The target was a putative glycoprotein/receptor from Gammaproteobacteria.

Target sequence: MNNAAGILQYCAKQKLASVTDAENIKNQVLEKAGLNSEEQKEDTNYLDGIQGLLKTKDGQQLNLDNIGTTPLAEKVKTKACDLVLKQGLNFIS

Starting nanobody, numbered sequentially along the chain: QVQLQESGGGLVQAGGSLRLSCAASGSSIIGLVAGWYRQAPGKQREFVAISYEGETDYAGSVKGRFTISRDNAKNTVYLQMNSLEPEDTAVYYCNVMEGLNSYWGQGTQVTVSA

Predicted complex (target, then binder):
């Protein structure tokens, strides 16, 4: 879940999701996962997520920032951000 | 989970054409994001083409020369490459996204000689 929290920060910064929703859910995810502010500075999964690198538990990776800047690429990034928001909501509920 | 196998690469002269295929198995790719990427020696993997919900987009360097398409009956993604240039030389990778999962093929080598 640390990577998902980083992705939510990426989504907020890129305006691919509601800034308020993404930051609020990100903060609740980090709190439930037990990752304090000092650990956030060093957690590679969280830091990679901030850069847009989406990681799965199977070791697969997709850099959201590397799928281009076209209108279709933005649609795909927005879909990914929505799914990460839903994943975060499920985790904190 | 989706398994991807690229084919159709090879050696071609500048100005020539190739069609790459990406056969998917394990799950249907209907409705999923599919794309092509490439990596030249000593360079980072770069975006080439993407297909989603009946729409397509391309990197500026290949727009007008390359076409991504799908055959849902064969569960296969294609990249038609026309007017090839030596700068197109790379290993070409297919990618499919299923939810938050990203799947990659092993790649197929394309070499364009002057």
């Amino acid at each position: 879940m640390n990577n998902a929290a980083g992705i939510l920060q990426y989504c907020a910064k890129q305006k691919l999701a509601s800034v308020t929703d993404a930051e609020n859910i990100k903060n609740q995810v980090l709190e439930k996962a037990g990752l304090n502010s000092e650990e956030q500075k060093e957690d590679t999964n969280y830091l990679d997520g901030i850069q847009g690198l989406l990681k799965t538990k199977d070791g697969q990776q997709l850099n959201l920032d590397n799928i281009g800047t076209t209108p279709l690429a933005e649609k795909v990034k927005t879909k990914a951000c929505d799914l990460v928001l839903k994943q975060g909501l499920n985790f904190i509920s | 989970q989706v398994q991807l196998q690229e084919s159709g690469g090879g050696l071609v002269q500048a100005g020539g054409s190739l069609r790459l295929s990406c056969a998917a198995s394990g799950s249907s790719i209907i409705g999923l994001v599919a794309g092509w990427y490439r990596q030249a020696p000593g360079k980072q993997r770069e975006f080439v083409a993407i297909s989603y919900e009946g729409e397509t987009d391309y990197a500026g360097s290949v727009k007008g020369r390359f076409t991504i398409s799908r055959d849902n009956a064969k569960n296969t993604v294609y990249l038609q490459m026309n007017s090839l240039e030596p700068e197109d030389t790379a290993v070409y990778y297919c990618n499919v996204m299923e939810g938050l999962n990203s799947y990659w093929g092993q790649g197929t080598q394309v070499t364009v000689s002057a």

All structures and changes in binding reported here were predicted by computation, not measured.

The starting design served as the first reference. L100Y replaced a CDR3 leucine that lay against the target's helical residues A80, L83, V84 and Q87. The predicted verdict on L100Y was reduced binding. The tyrosine kept L83 and Q87 and hydrogen-bonded to the Q87 backbone, but lost A80 and V84. Elsewhere, binder I50 gained target I67 and binder W104 hydrogen-bonded to target Q60, while binder R45 lost its backbone hydrogen bond to target N66. The flat ring probably fitted this largely nonpolar patch less closely than leucine.

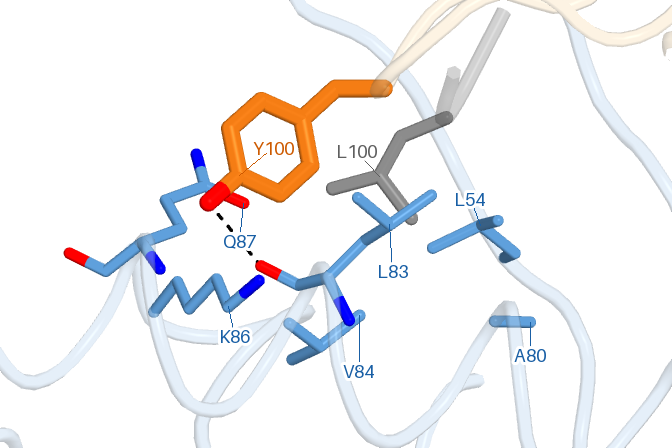
L100Y, with the old side chain in gray, the new one in orange, and target residues including A80, L83, V84 and Q87 in blue. In every panel, a dashed line is a polar contact in that particular model; the text counts only contacts that most of the models share.

L100R put arginine in place of the same leucine on the target's A80–Q87 stretch. In this model, L100R appeared to leave the binder far worse at binding the target. The complex could not be reliably placed, perhaps because a charged group is costly to bury against nonpolar side chains.

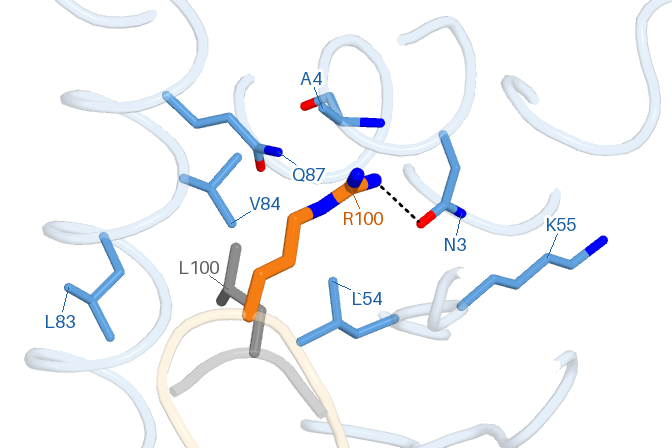
L100R beside target L54, L83, V84 and Q87.

E55V replaced a CDR2 glutamate that touched target L72 and formed a salt bridge with target K75. All told, the E55V variant was predicted to bind more weakly. Valine still reached L72 but could not pair with the lysine, and that missing charge pair likely explained the decline.

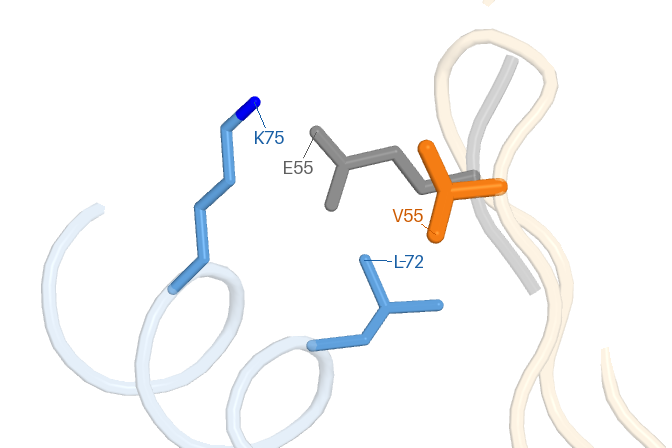
E55V with target L72 and K75.

D57E lengthened a CDR2 aspartate that rested against target T70 and L72, hydrogen-bonding to T70 and to the L72 backbone. The D57E variant bound the target much worse in the prediction. No dependable binding arrangement emerged. Since the charge was unchanged, the extra length may have crowded the target where its loop meets a helix.

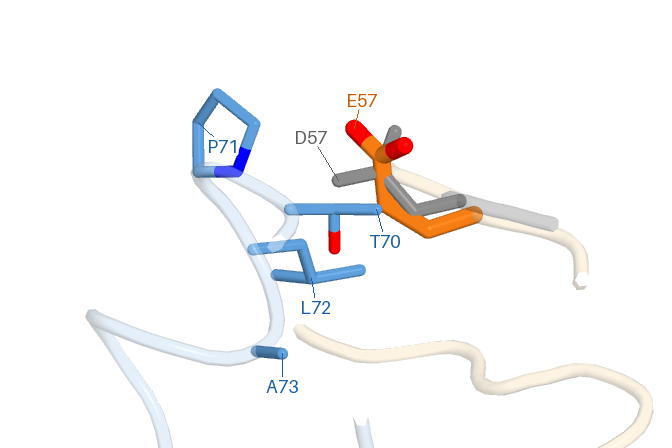
D57E near target T70, P71, L72 and A73.

Y52W enlarged a CDR2 ring that lay across the target's helical L72, K75 and V76. With Y52W, the modelled association seemed to hold, and the reference was kept. Tryptophan retained those contacts and reached target K79. Binder F47 gained target G68, but binder E53 lost its salt bridge to target K75, so gains and losses may have cancelled.

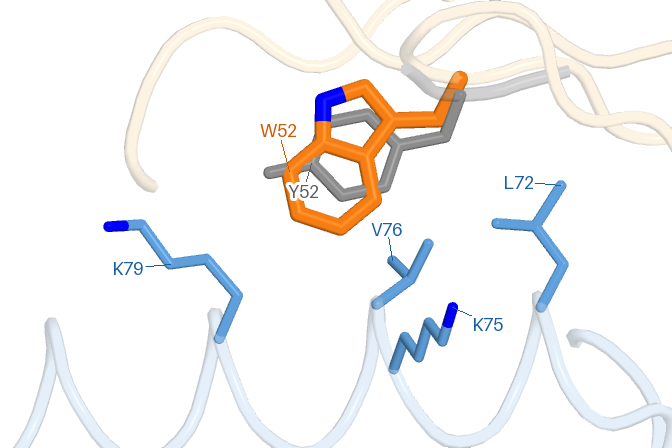
Y52W against target L72, K75, V76 and K79.

I50P replaced a CDR2 isoleucine in contact with target L72 and V76. Should I50P be made, the calculation indicated, recognition of the target would deteriorate sharply. The binder's position became uncertain. Proline offers less nonpolar reach and lacks a backbone NH, so it may have disturbed both the contact and the local fold.

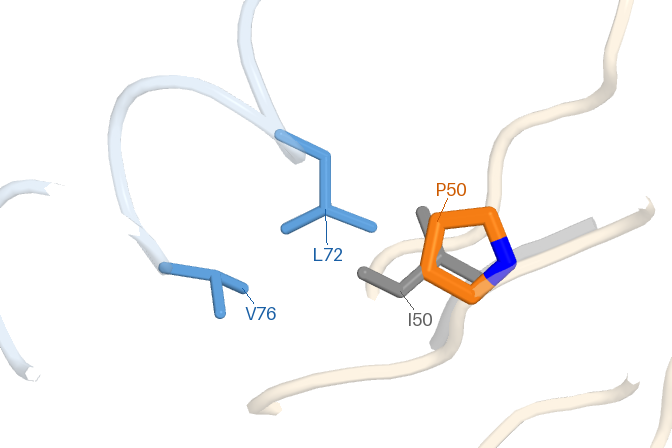
I50P with target L72 and V76.

T56S removed a methyl group from a CDR2 residue that only grazed target L72. The computed verdict on T56S was essentially unchanged binding, and threonine stayed. Serine brushed L72 just as lightly, suggesting that the methyl contributed little.

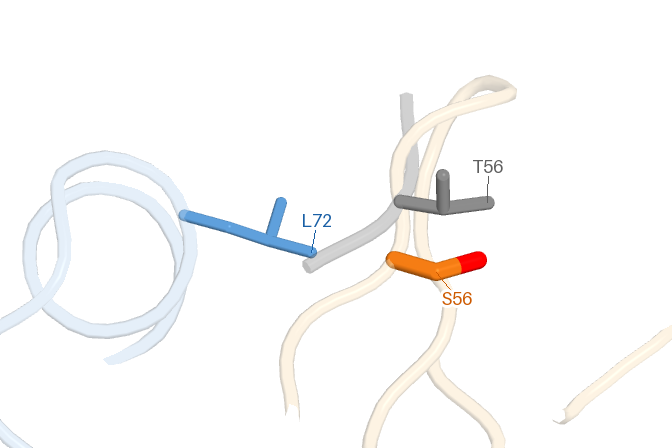
T56S next to target L72.

D57N neutralized the aspartate that hydrogen-bonded to target T70 and the L72 backbone. In this model, D57N appeared to leave the binder much worse at binding. No trustworthy complex was obtained, so contacts could not explain the result. Asparagine has about the same size as aspartate, and its amide may have been mismatched in close quarters.

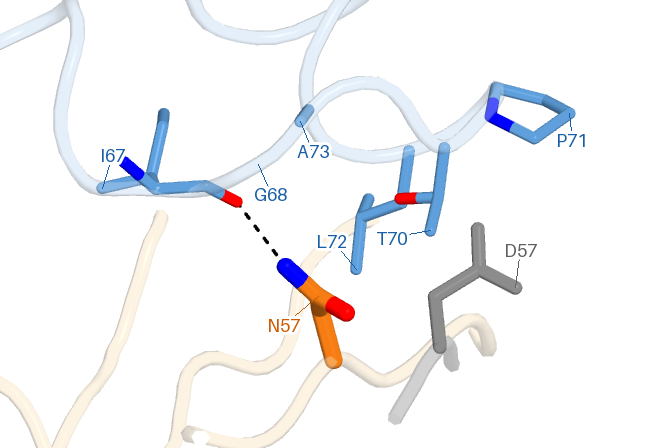
D57N among target I67, G68, T70 and L72.

I50F introduced an aromatic ring where isoleucine met target L72 and V76. All told, the I50F variant was expected to bind far more weakly. Its placement on the target was unresolved. Phenylalanine preserved the nonpolar character but was probably too bulky and rigid for the space.

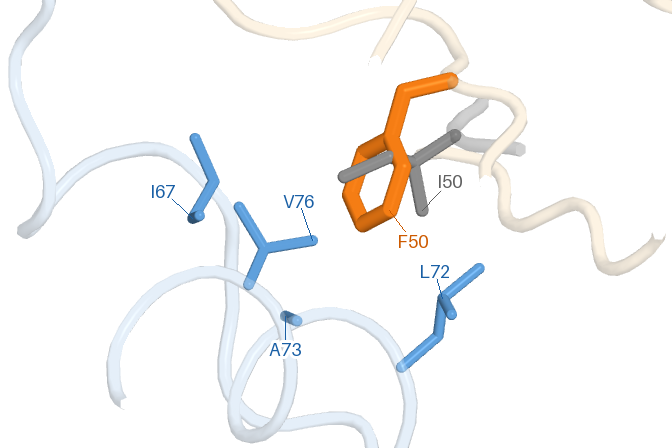
I50F facing target I67, L72, A73 and V76.

S51A removed the hydroxyl from a CDR2 serine with no consistent target contact. The S51A variant was predicted to bind about as well and was not carried forward. Alanine made only a glancing contact with target L72, consistent with a minor role at the interface.

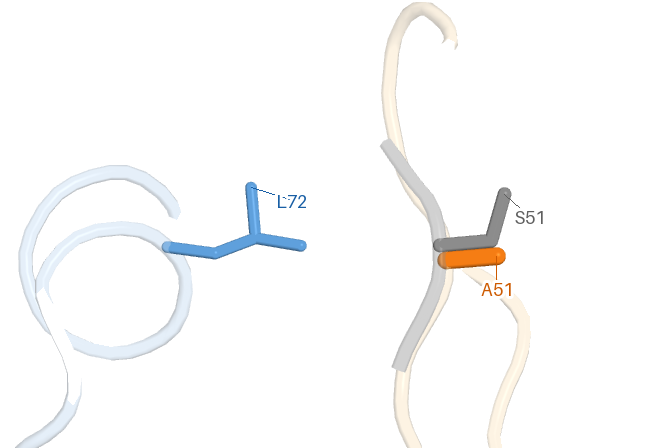
S51A near target L72.

D57G removed the side chain that lay against target T70 and L72 and hydrogen-bonded to both. With D57G, the predicted association seemed to improve, and this variant became the reference. Glycine merely skimmed those residues, while the binder's framework F47 gained target N66 and G68. Removing the side chain may have let the surfaces settle together, or spared the cost of stripping water from a carboxylate. The aspartate's hydrogen bonds were apparently dispensable.

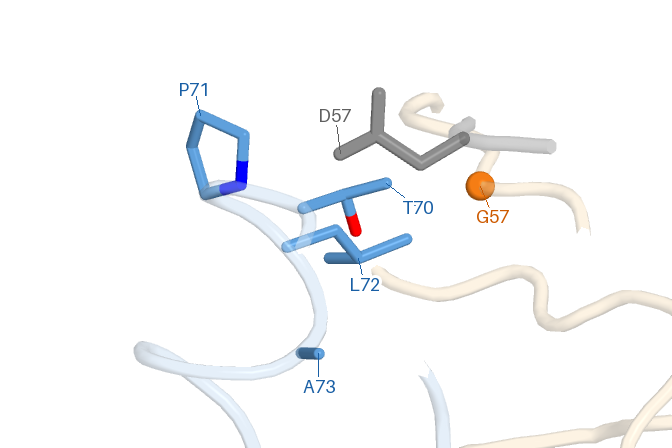
D57G beside target T70, P71, L72 and A73.

M97I, made on the G57 reference, replaced a CDR3 methionine touching L62 in a target strand. Should M97I be made, recognition was forecast to deteriorate greatly. Isoleucine still touched L62, but the binder's framework W104 lost the contact it had with that residue in this reference. Branching near the backbone may have displaced the tryptophan, though this small change did not fully explain so large a decline.

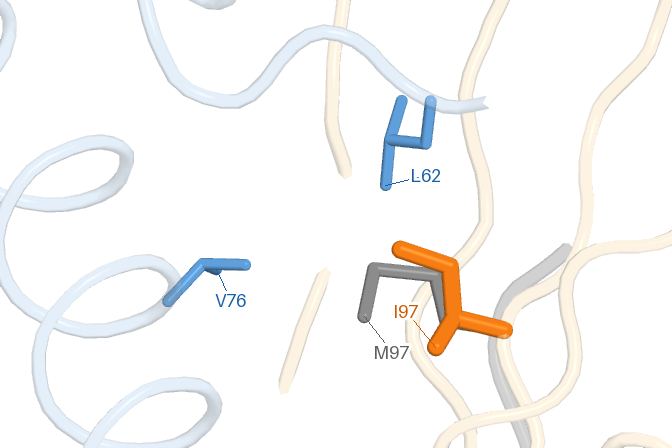
M97I with target L62 and V76.

I50V shortened the isoleucine, which in the current reference contacted target I67 and L72. The modelled verdict on I50V was greatly reduced binding. The variant found no well-defined position on the target. Valine was probably too short to fill the space between these nonpolar residues.

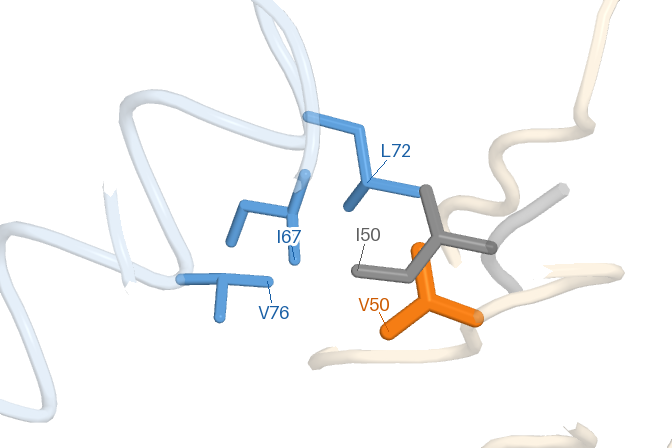
I50V near target I67, L72 and V76.

I50L changed the branching of the same side chain against target I67 and L72, without changing its size. In this model, I50L appeared to leave the binder better at binding, and it joined D57G in the reference. Leucine kept both contacts and also reached target V76. Given the results with proline, phenylalanine and valine, this site seemed to select for shape as well as hydrophobicity.

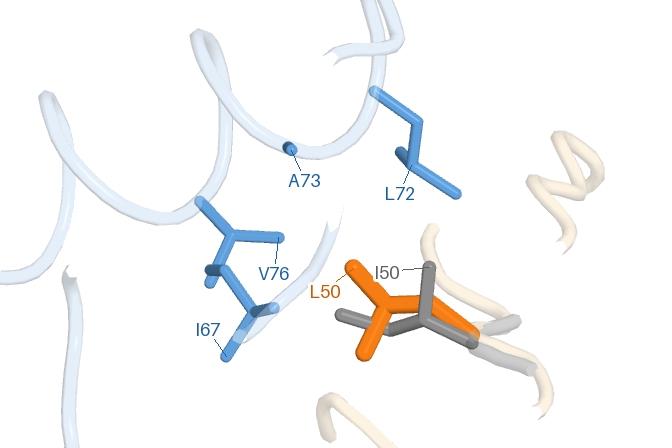
I50L against target I67, L72, A73 and V76.

L100M replaced the CDR3 leucine, which now touched target L54 as well as A80, L83, V84 and Q87. All told, the L100M variant was computed to bind much more weakly. Methionine kept L54, L83 and V84 but lost A80 and Q87. Like tyrosine, it covered the patch incompletely, suggesting that leucine's compact, forked end mattered.

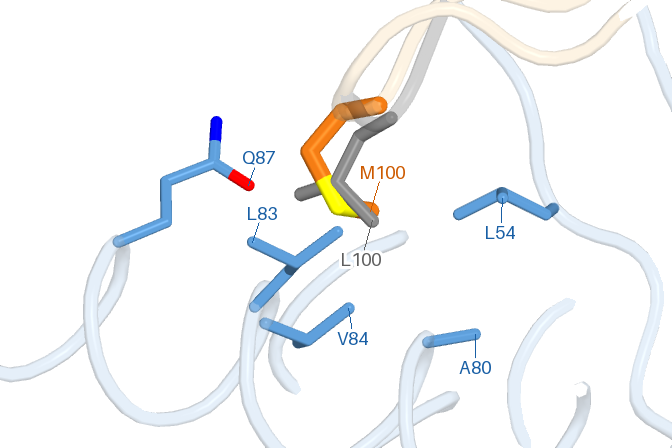
L100M with target L54, A80, L83, V84 and Q87.

Y52T put a small polar residue in place of the ring that now spanned target L72, K75, V76 and K79. The Y52T variant bound far worse in the prediction. No credible bound arrangement was found. Since tryptophan had been tolerated, the likely cause was the loss of a broad surface covering the helix.

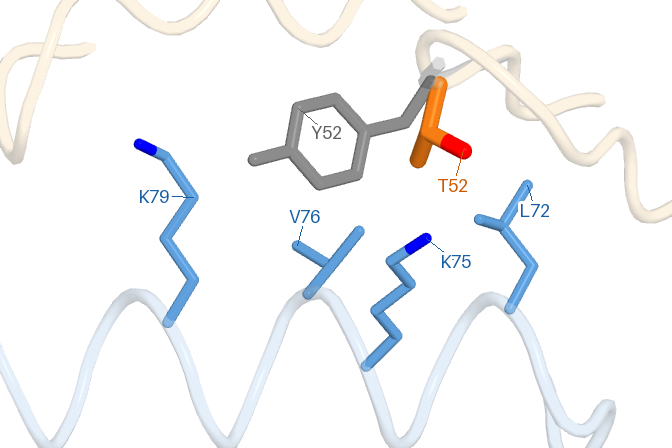
Y52T laid onto the earlier design's pose, with target L72, K75, V76 and K79.

The best design overall carried I50L and D57G. It was predicted to bind far better than the starting nanobody, with moderate confidence in the modelled interface.

Final sequence: QVQLQESGGGLVQAGGSLRLSCAASGSSIIGLVAGWYRQAPGKQREFVALSYEGETGYAGSVKGRFTISRDNAKNTVYLQMNSLEPEDTAVYYCNVMEGLNSYWGQGTQVTVSA

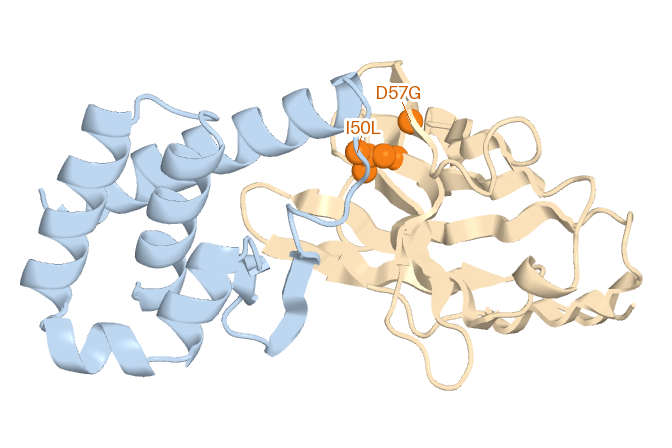
The final complex, with the target in pale blue, the binder in pale orange, and the side chains that differ from the start as orange spheres.

For this target, the predictions favored closely fitted nonpolar side chains. Leucine suited binder position 50, against target I67, L72 and V76, and position 100, against target L54, A80, L83, V84 and Q87. Position 52 called for a large aromatic along the target's L72–K79 helix, and methionine was preferred to isoleucine at 97, on target L62. Glutamate at 55 supplied a useful salt bridge to target K75, while position 57 did best with no side chain.

Other binder contacts were present but untested: E53 with target K75, V33 with target V76, and the framework's Y37, R45, F47 and W104 along the target's Q60–G68 segment. The small replacements at 51 and 56 made little difference. The predictions argued against proline, valine or phenylalanine at 50, threonine at 52, valine at 55, glutamate or asparagine at 57, and tyrosine, arginine or methionine at 100.